Substitutions in a nanobody against a putative amidophosphoribosyltransferase

The nanobody covers a surface of the target, a putative amidophosphoribosyltransferase, built from short stretches of helix and the loops beside them. Serines and glutamates lie there alongside a hydrophobic patch of tryptophan and leucines. All structures and outcomes here are computational: a model's prediction, not an assay, decides each verdict.

Target sequence: MDCQPHRKRQVYIWLKNNQTCLLCDEPSDNLHPLCSPCESELPWLLEYCQTCALPLPMAGLTCGHCLKQPPSFEQVIAPWTYQFPVDSLITRFKHQSQWPLGRLLAELLALALRERFDHGLPRPDLLLPVPMAVKRQRQRGYNQAAMLMNWLGRSLQIPTDEHRLLRIQDTVAQQELDARARRRNLLNAFALAPGVSVAGLHLALVDDVLTTGATAESLARLLLRAGARRVDVYCLARTPKPGAPA

Starting nanobody: QVQLVESGGGLVQAGGSLRLSCAASGRDLRFPTMGWFRQAPGKERESVAAISILGIFIHYADSVKGRFTISRDNSKNTVYLQMNSLKPEDTAVYYCAAWGGRFAELIRAADYWGQGTQVTVSS

Structure prediction before any mutation:
Amino acid sequence: MDCQPHRKRQVYIWLKNNQTCLLCDEPSDNLHPLCSPCESELPWLLEYCQTCALPLPMAGLTCGHCLKQPPSFEQVIAPWTYQFPVDSLITRFKHQSQWPLGRLLAELLALALRERFDHGLPRPDLLLPVPMAVKRQRQRGYNQAAMLMNWLGRSLQIPTDEHRLLRIQDTVAQQELDARARRRNLLNAFALAPGVSVAGLHLALVDDVLTTGATAESLARLLLRAGARRVDVYCLARTPKPGAPA
Amino acid sequence: QVQLVESGGGLVQAGGSLRLSCAASGRDLRFPTMGWFRQAPGKERESVAAISILGIFIHYADSVKGRFTISRDNSKNTVYLQMNSLKPEDTAVYYCAAWGGRFAELIRAADYWGQGTQVTVSS
């Protein structure tokens, strides 16, 4: 009566993962708390710039900006456009400490990355989080990019390190600069921690949302100058061009 | 306009393998679910396999479980069907299917169909 084969017990454990969908509260009968209708409703990014993941009207393109000024990072991977409901879910994770949502989003990103690795995307040696400004980290008590990175690393079996990259603390004068001066200031806003190396490594930066890519570019330049072999960017969502259709 | 183009069909001896591919082309290629159906001579069209965008939800017909594997490459908007240990009863025209709506019941109402590719398994 208890003589279940090992394979039969594995299947039974799989089927006993009855969870509630975090998006709609309906039952979910898979390993993730996400039902099939809600997976289908997410704003999946399937037509995008091959370099920066900017949403585009056709697959297989590179956007005009990346053609004219190729970024230092090699590729951005984002499963979603920054649109409803993913924008709301990110807000709830990021600002309302709804960590099960953040974990769900990270696990879905991990599935998307695993599919890409299976089809030729090189795996990184190490994940690094985009550093948060020190005063914002004090206000929240955590860095959400580091939380996403740790969930991704566990799911993908990729090493993580949240201490190699530092954000150089701003002086008060830098906070009053205009947008062009801020962009230039971002190129000098980061450093490697003392005594660490990235030489020869394939690195992936982790963040929640990619907007202009300026932060990712600054970090990629820093890492490549320090000897990294390749820098990719993984994020949950990519913002569309202003005025682009949903 | 969306087009689904199958490839990889052909004649194979029983016990052999084939890999079917279905590439989607066109604009607004938003297919949360893609899959395969088949229709043998004198029989109704039946579902073979389907896969959601991240592969969280995968379906196989009982007759193909353990022998067929569905996968997809979202960077190419392509779905694959690896068919191993083929039997004469697998002989059919295989159709690619895609669901373009936000909510889809995988087996009931595909929005787009390919033209089909013949698979023939000789004894």

Residues are numbered sequentially along each chain, not by an antibody scheme. Initially the binder's CDR1 lies against target Ser40 and Glu47, its CDR2 runs from target Asn30 past Glu39 to the hydrophobic patch, and framework residues 73 to 75 meet the helix carrying target Glu115. Every substitution is in the binder, and each trial is compared with the current lead, which begins as the starting design.

Trial 1. Our model estimates that Phe57→Ser diminishes binding. In the current lead this CDR2 phenylalanine rests against target Asn30, Cys35, Ser36 and Glu39; with serine, the model cannot place the nanobody reliably. The ring's broad surface probably helps hold this arrangement together.

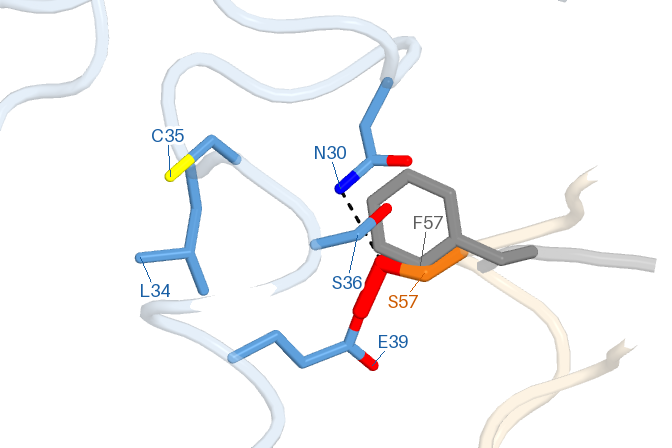
Phe57→Ser near target Asn30, Cys35, Ser36 and Glu39, with the old side chain gray, the new one orange and target residues blue. Throughout, dashed lines are the polar contacts of just the one model drawn; the description keeps to bonds found in a majority of the models.

Trial 2. Binding-wise, the Ser52→Met variant is predicted to be impaired. Ser52, in CDR2, hydrogen-bonds to target Glu39, while the variant has no well-defined pose. Methionine is longer and lacks a hydroxyl, so it likely makes a poor partner for a nearby carboxylate.

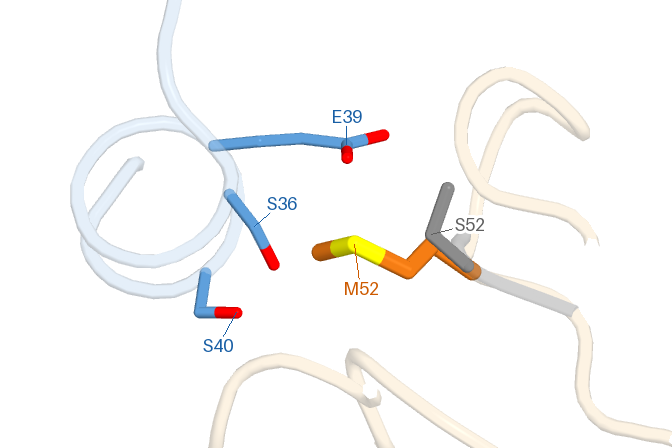
Ser52→Met, laid onto the earlier design's pose, with target Ser36, Glu39 and Ser40.

Trial 3. The computed effect on affinity of Asp28→Thr, Arg30→Gly, Ile53→Leu and Phe57→Ser together is detrimental. In CDR1, Asp28 makes a backbone hydrogen bond to target Glu47 despite their like charges, and Arg30 grazes target Leu46 and Ala246. In CDR2, Ile53 sits against target Glu39, Trp44 and Leu46, and Phe57 covers its patch around Ser36. The variant cannot be placed with confidence. Phe57→Ser was unfavorable alone, so we learn little about the other three.

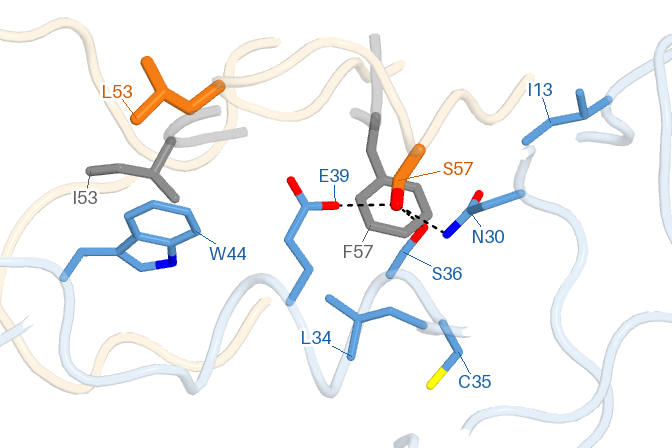
Phe57→Ser and Ile53→Leu, with target residues including Asn30, Ser36, Glu39 and Trp44.

Trial 4. Pro32→Ser is expected to leave the nanobody less able to bind. This CDR1 proline touches target Ser40, and no dependable pose remains without it. Proline restricts the backbone, so the cost may lie in loop shape as much as in contact.

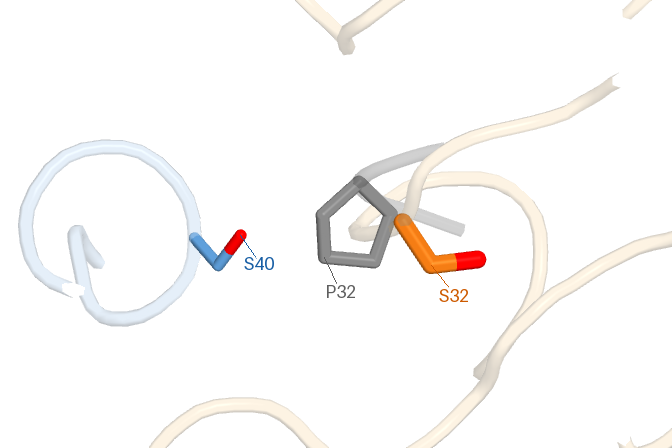
Pro32→Ser, laid onto the earlier design's pose, beside target Ser40.

Trial 5. Our model estimates that combining Asp28→Ser, Pro32→Ile, Phe57→Ser and Arg108→Glu weakens binding. The first three alter residues lying against target Glu47, Ser40 and the Ser36 patch, respectively, while Arg108 in CDR3 has no persistent target contact. The placement becomes uncertain. Replacing Pro32 or Phe57 has already proved costly, but the blame cannot be divided here.

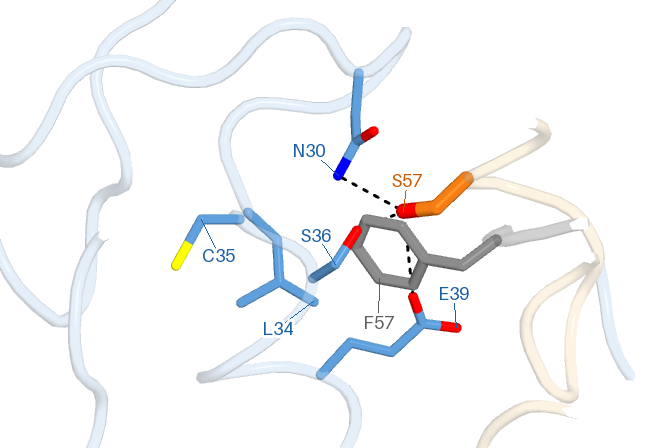
Phe57→Ser, with target Asn30, Leu34, Cys35, Ser36 and Glu39.

Trial 6. In binding terms, the Gly26→Leu variant is modelled as impaired. Gly26, at the start of CDR1, only brushes target Glu47, yet leucine leaves no trustworthy pose. The contacts do not explain this; the loop may need glycine's backbone freedom.

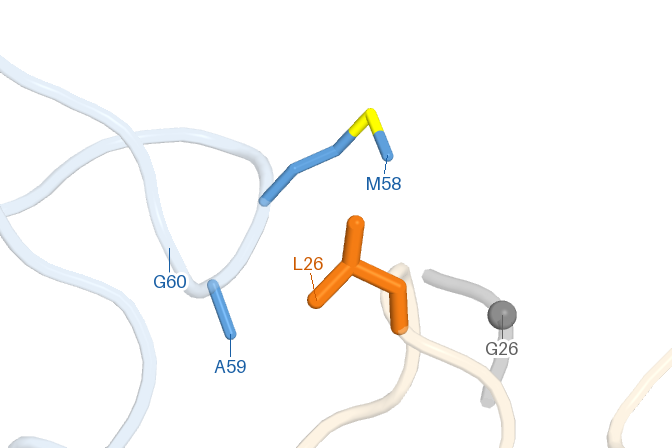
Gly26→Leu, laid onto the earlier design's pose, with target Met58, Ala59 and Gly60.

Trial 7. The predicted effect of Pro32→Gln on affinity is detrimental. The proline's contact with target Ser40 again gives way to an unresolved pose. Small and long polar replacements both fare worse, which suggests that the ring itself matters.

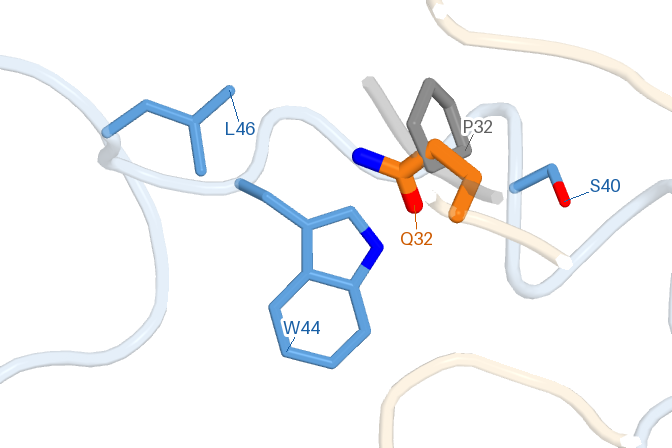
Pro32→Gln, with target Ser40, Trp44 and Leu46.

Trial 8. The Leu54→Ile variant is expected to be less able to bind the target. Leu54, in CDR2, nestles among target Trp44, Leu108, Leu111 and Ala112, and its backbone hydrogen-bonds to Glu39. The isomer gives no convincing pose. Isoleucine is similarly hydrophobic but branches nearer the backbone, so this patch seems to select for shape.

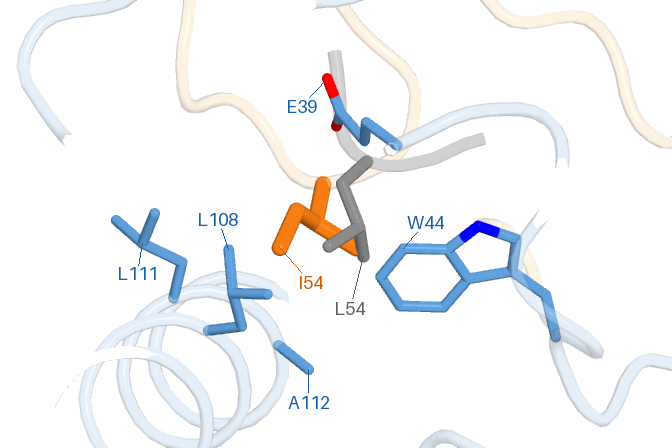
Leu54→Ile, with target Glu39, Trp44, Leu108, Leu111 and Ala112.

Trial 9. Our model estimates that Arg102→Asn boosts binding. The CDR3 arginine only skims target Pro37, Ser40 and Glu41, whereas asparagine hydrogen-bonds to Ser36 and fits against Ser36 and Pro37. Framework Asn74 also gains a hydrogen bond to target Glu115. A short amide apparently suits this pose better than a long, loosely engaged side chain. The variant becomes the current lead.

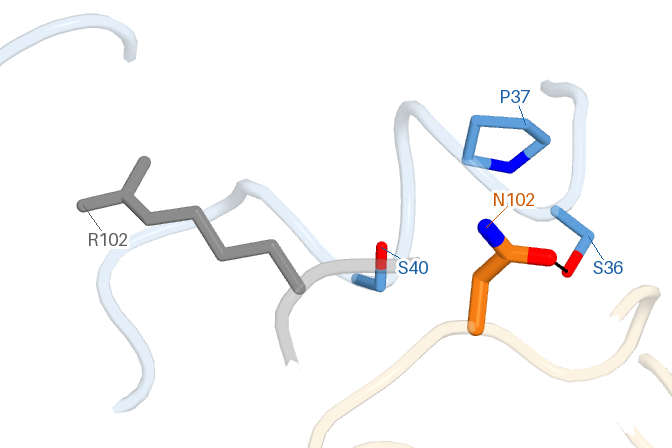
Arg102→Asn, with the old binder laid onto the new pose, near target Ser36, Pro37 and Ser40.

Trial 10. Binding-wise, Phe57→Ser on this background is predicted to be severely impaired. The ring lies against target Asn30, Cys35 and Ser36, and the model loses the pose once it goes. Asn102 does not compensate, so this arrangement too seems to depend on aromatic packing. The lead keeps Phe57.

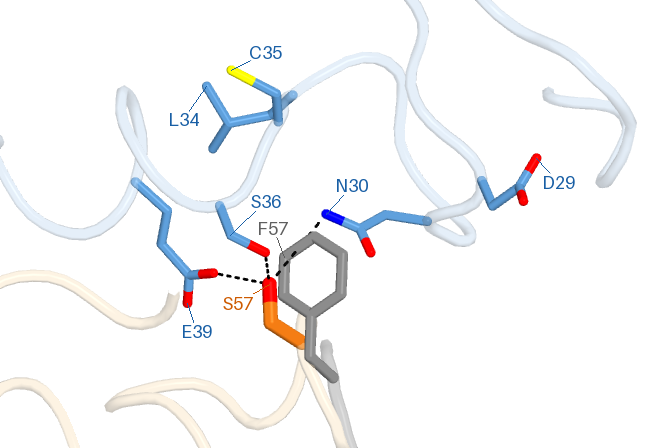
Phe57→Ser, with target residues including Asn30, Cys35, Ser36 and Glu39.

Trial 11. The computed effect on affinity of Leu29→Ser, Phe57→Ser, Asn102→Arg and Phe103→Gly together is beneficial. The nanobody shifts on the target. Ser29 makes a backbone hydrogen bond to target Glu47, which Leu29 only grazed. Ser57 replaces the ring's packing with hydrogen bonds to target Asn30, Ser36 and Glu39. The restored Arg102 leaves the Ser36 site used by asparagine, lies along target Glu41 and Pro43, and hydrogen-bonds to the backbone of Phe84. Where the Phe103 backbone bonded to target Ser36, Gly103 pairs backbone to backbone with Ser40.

Elsewhere, binder Arg30 gains a backbone hydrogen bond to target Glu47 and packing against Glu47 and Ala59. Binder Pro32 loses its contact with target Ser40, Ile53 its packing on Glu39, and Leu54 its backbone bond to Glu39. Shedding bulky side chains may permit a seating in which serine at 57 becomes useful, though no single substitution can take the credit. All four pass into the current lead.

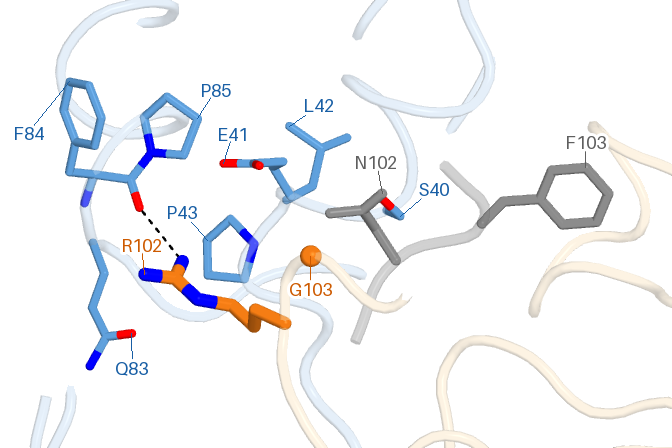
Asn102→Arg and Phe103→Gly, with the old binder laid onto the new pose, near target Ser40, Glu41, Pro43 and Phe84.

Trial 12. Arg102→Tyr is expected to leave the nanobody less able to bind. Arginine lies across target Glu41 and Pro43 and reaches the Phe84 backbone, while tyrosine holds no lasting contact. In the shifted pose, a flexible, positively charged hydrogen-bond donor probably suits this acidic spot better than a stiff ring.

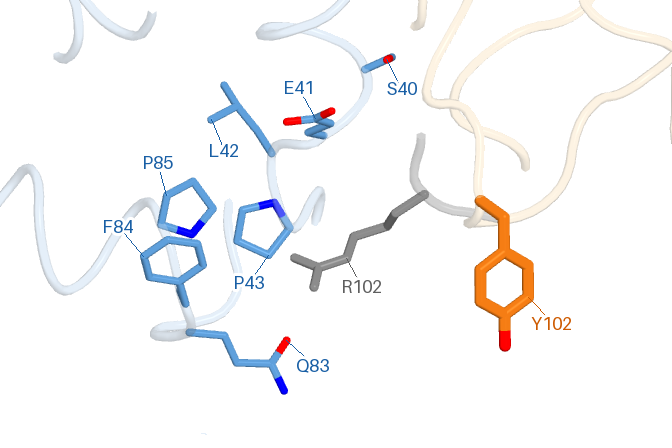
Arg102→Tyr, with target residues including Glu41, Pro43 and Phe84.

Trial 13. Our model estimates that Ser57→Lys greatly diminishes binding. The serine hydrogen-bonds to target Asn30, Ser36 and Glu39; lysine yields no reliable pose. Although its charge might seem to complement Glu39, it is probably too long for the space left in this seating.

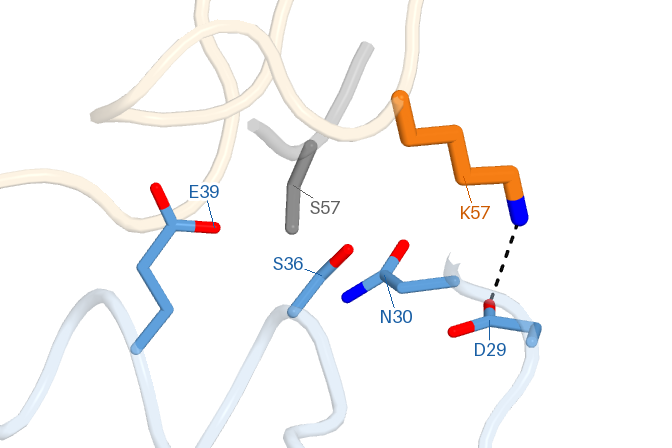
Ser57→Lys, with target Asp29, Asn30, Ser36 and Glu39.

Trial 14. As for binding, the Ser29→Thr variant is predicted to be badly impaired. Ser29 bonds to target Glu47 through its backbone, which threonine could in principle also do, yet the pose becomes uncertain. The contacts leave this unexplained, though branching beside the backbone may disturb CDR1.

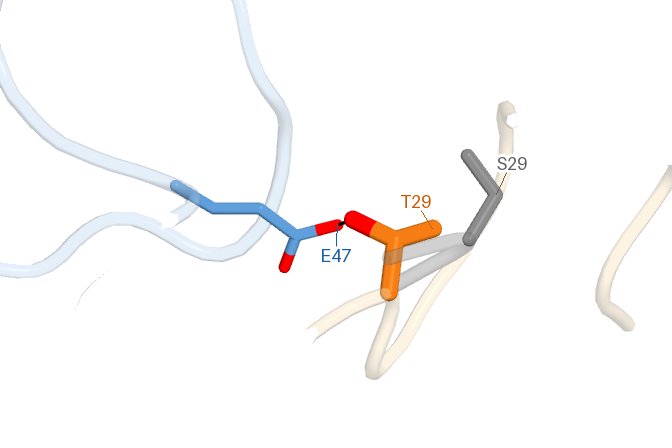
Ser29→Thr, beside target Glu47.

Trial 15. The expected effect of Asp28→Thr on affinity is beneficial. Aspartate holds a negative charge close to target Glu47, whereas neutral threonine packs against it, plausibly relieving repulsion. Binder Arg27 gains a backbone-to-backbone hydrogen bond with target Ala59, and Arg30 gives up its contact with Ala59 while gaining a hydrogen bond to the Leu46 backbone. This substitution was part of the unfavorable set in trial 3, on a different background; here it stands alone and joins the current lead.

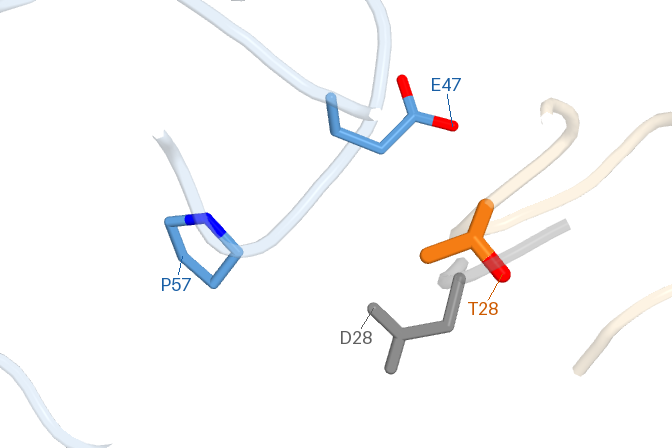
Asp28→Thr, with target Glu47 and Pro57.

Trial 16. Together, Gly26→Ile, Arg30→Lys, Ile53→Val and Ser57→Asn are expected to leave the nanobody far less able to bind. In the current lead, Gly26 brushes target Ala59, Arg30 lies along Leu46, Glu47 and Tyr48 with hydrogen bonds to the first two, Ile53 rests on Trp44, and Ser57 bonds to Asn30, Ser36 and Glu39. No credible pose survives. Several swaps look conservative, but each changes size or hydrogen-bond geometry, and their effects cannot be separated.

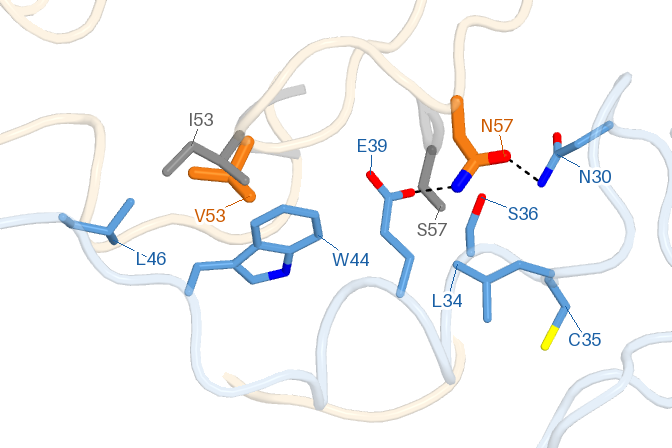
Ser57→Asn and Ile53→Val, with target residues including Asn30, Ser36, Glu39 and Trp44.

The best design is the one from trial 15. It differs from the start by Asp28→Thr, Leu29→Ser, Phe57→Ser and Phe103→Gly, with position 102 back at arginine. It is predicted to bind far better than the starting nanobody, and its interface is modelled with confidence.

Final nanobody: QVQLVESGGGLVQAGGSLRLSCAASGRTSRFPTMGWFRQAPGKERESVAAISILGISIHYADSVKGRFTISRDNSKNTVYLQMNSLKPEDTAVYYCAAWGGRGAELIRAADYWGQGTQVTVSS

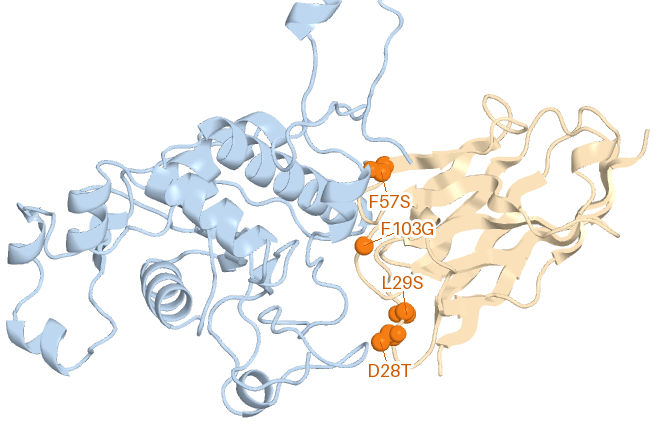
The whole final complex, with the target pale blue, the binder pale orange and side chains that differ from the start as orange spheres.

For this target, the predictions favor a CDR1 that follows the loop around target Glu47, with neutral threonine at binder position 28, serine at 29 and arginine at 30. In CDR2 they favor small hydroxyl side chains at 52 and 57 facing target Glu39, and hydrophobic Ile53, Leu54 and Ile56 across the patch formed by target Trp44, Leu108 and Leu111. In CDR3, Arg102 reaches target Glu41 and the Phe84 backbone, while Gly103 bonds to Ser40. Framework residues 73 to 75 add contacts with target Glu115 and His119, though no trial varies them.

The predictions argue against a negative charge beside target Glu47, long side chains at binder position 52 or 57, tyrosine at 102, branching near the backbone at 29 or 54, and replacing Gly26 or Pro32. Several of these were tested in only one pose, and pose matters: serine at 57 is disfavored as a lone substitution, yet belongs in the best design once changes in CDR1 and CDR3 accompany it.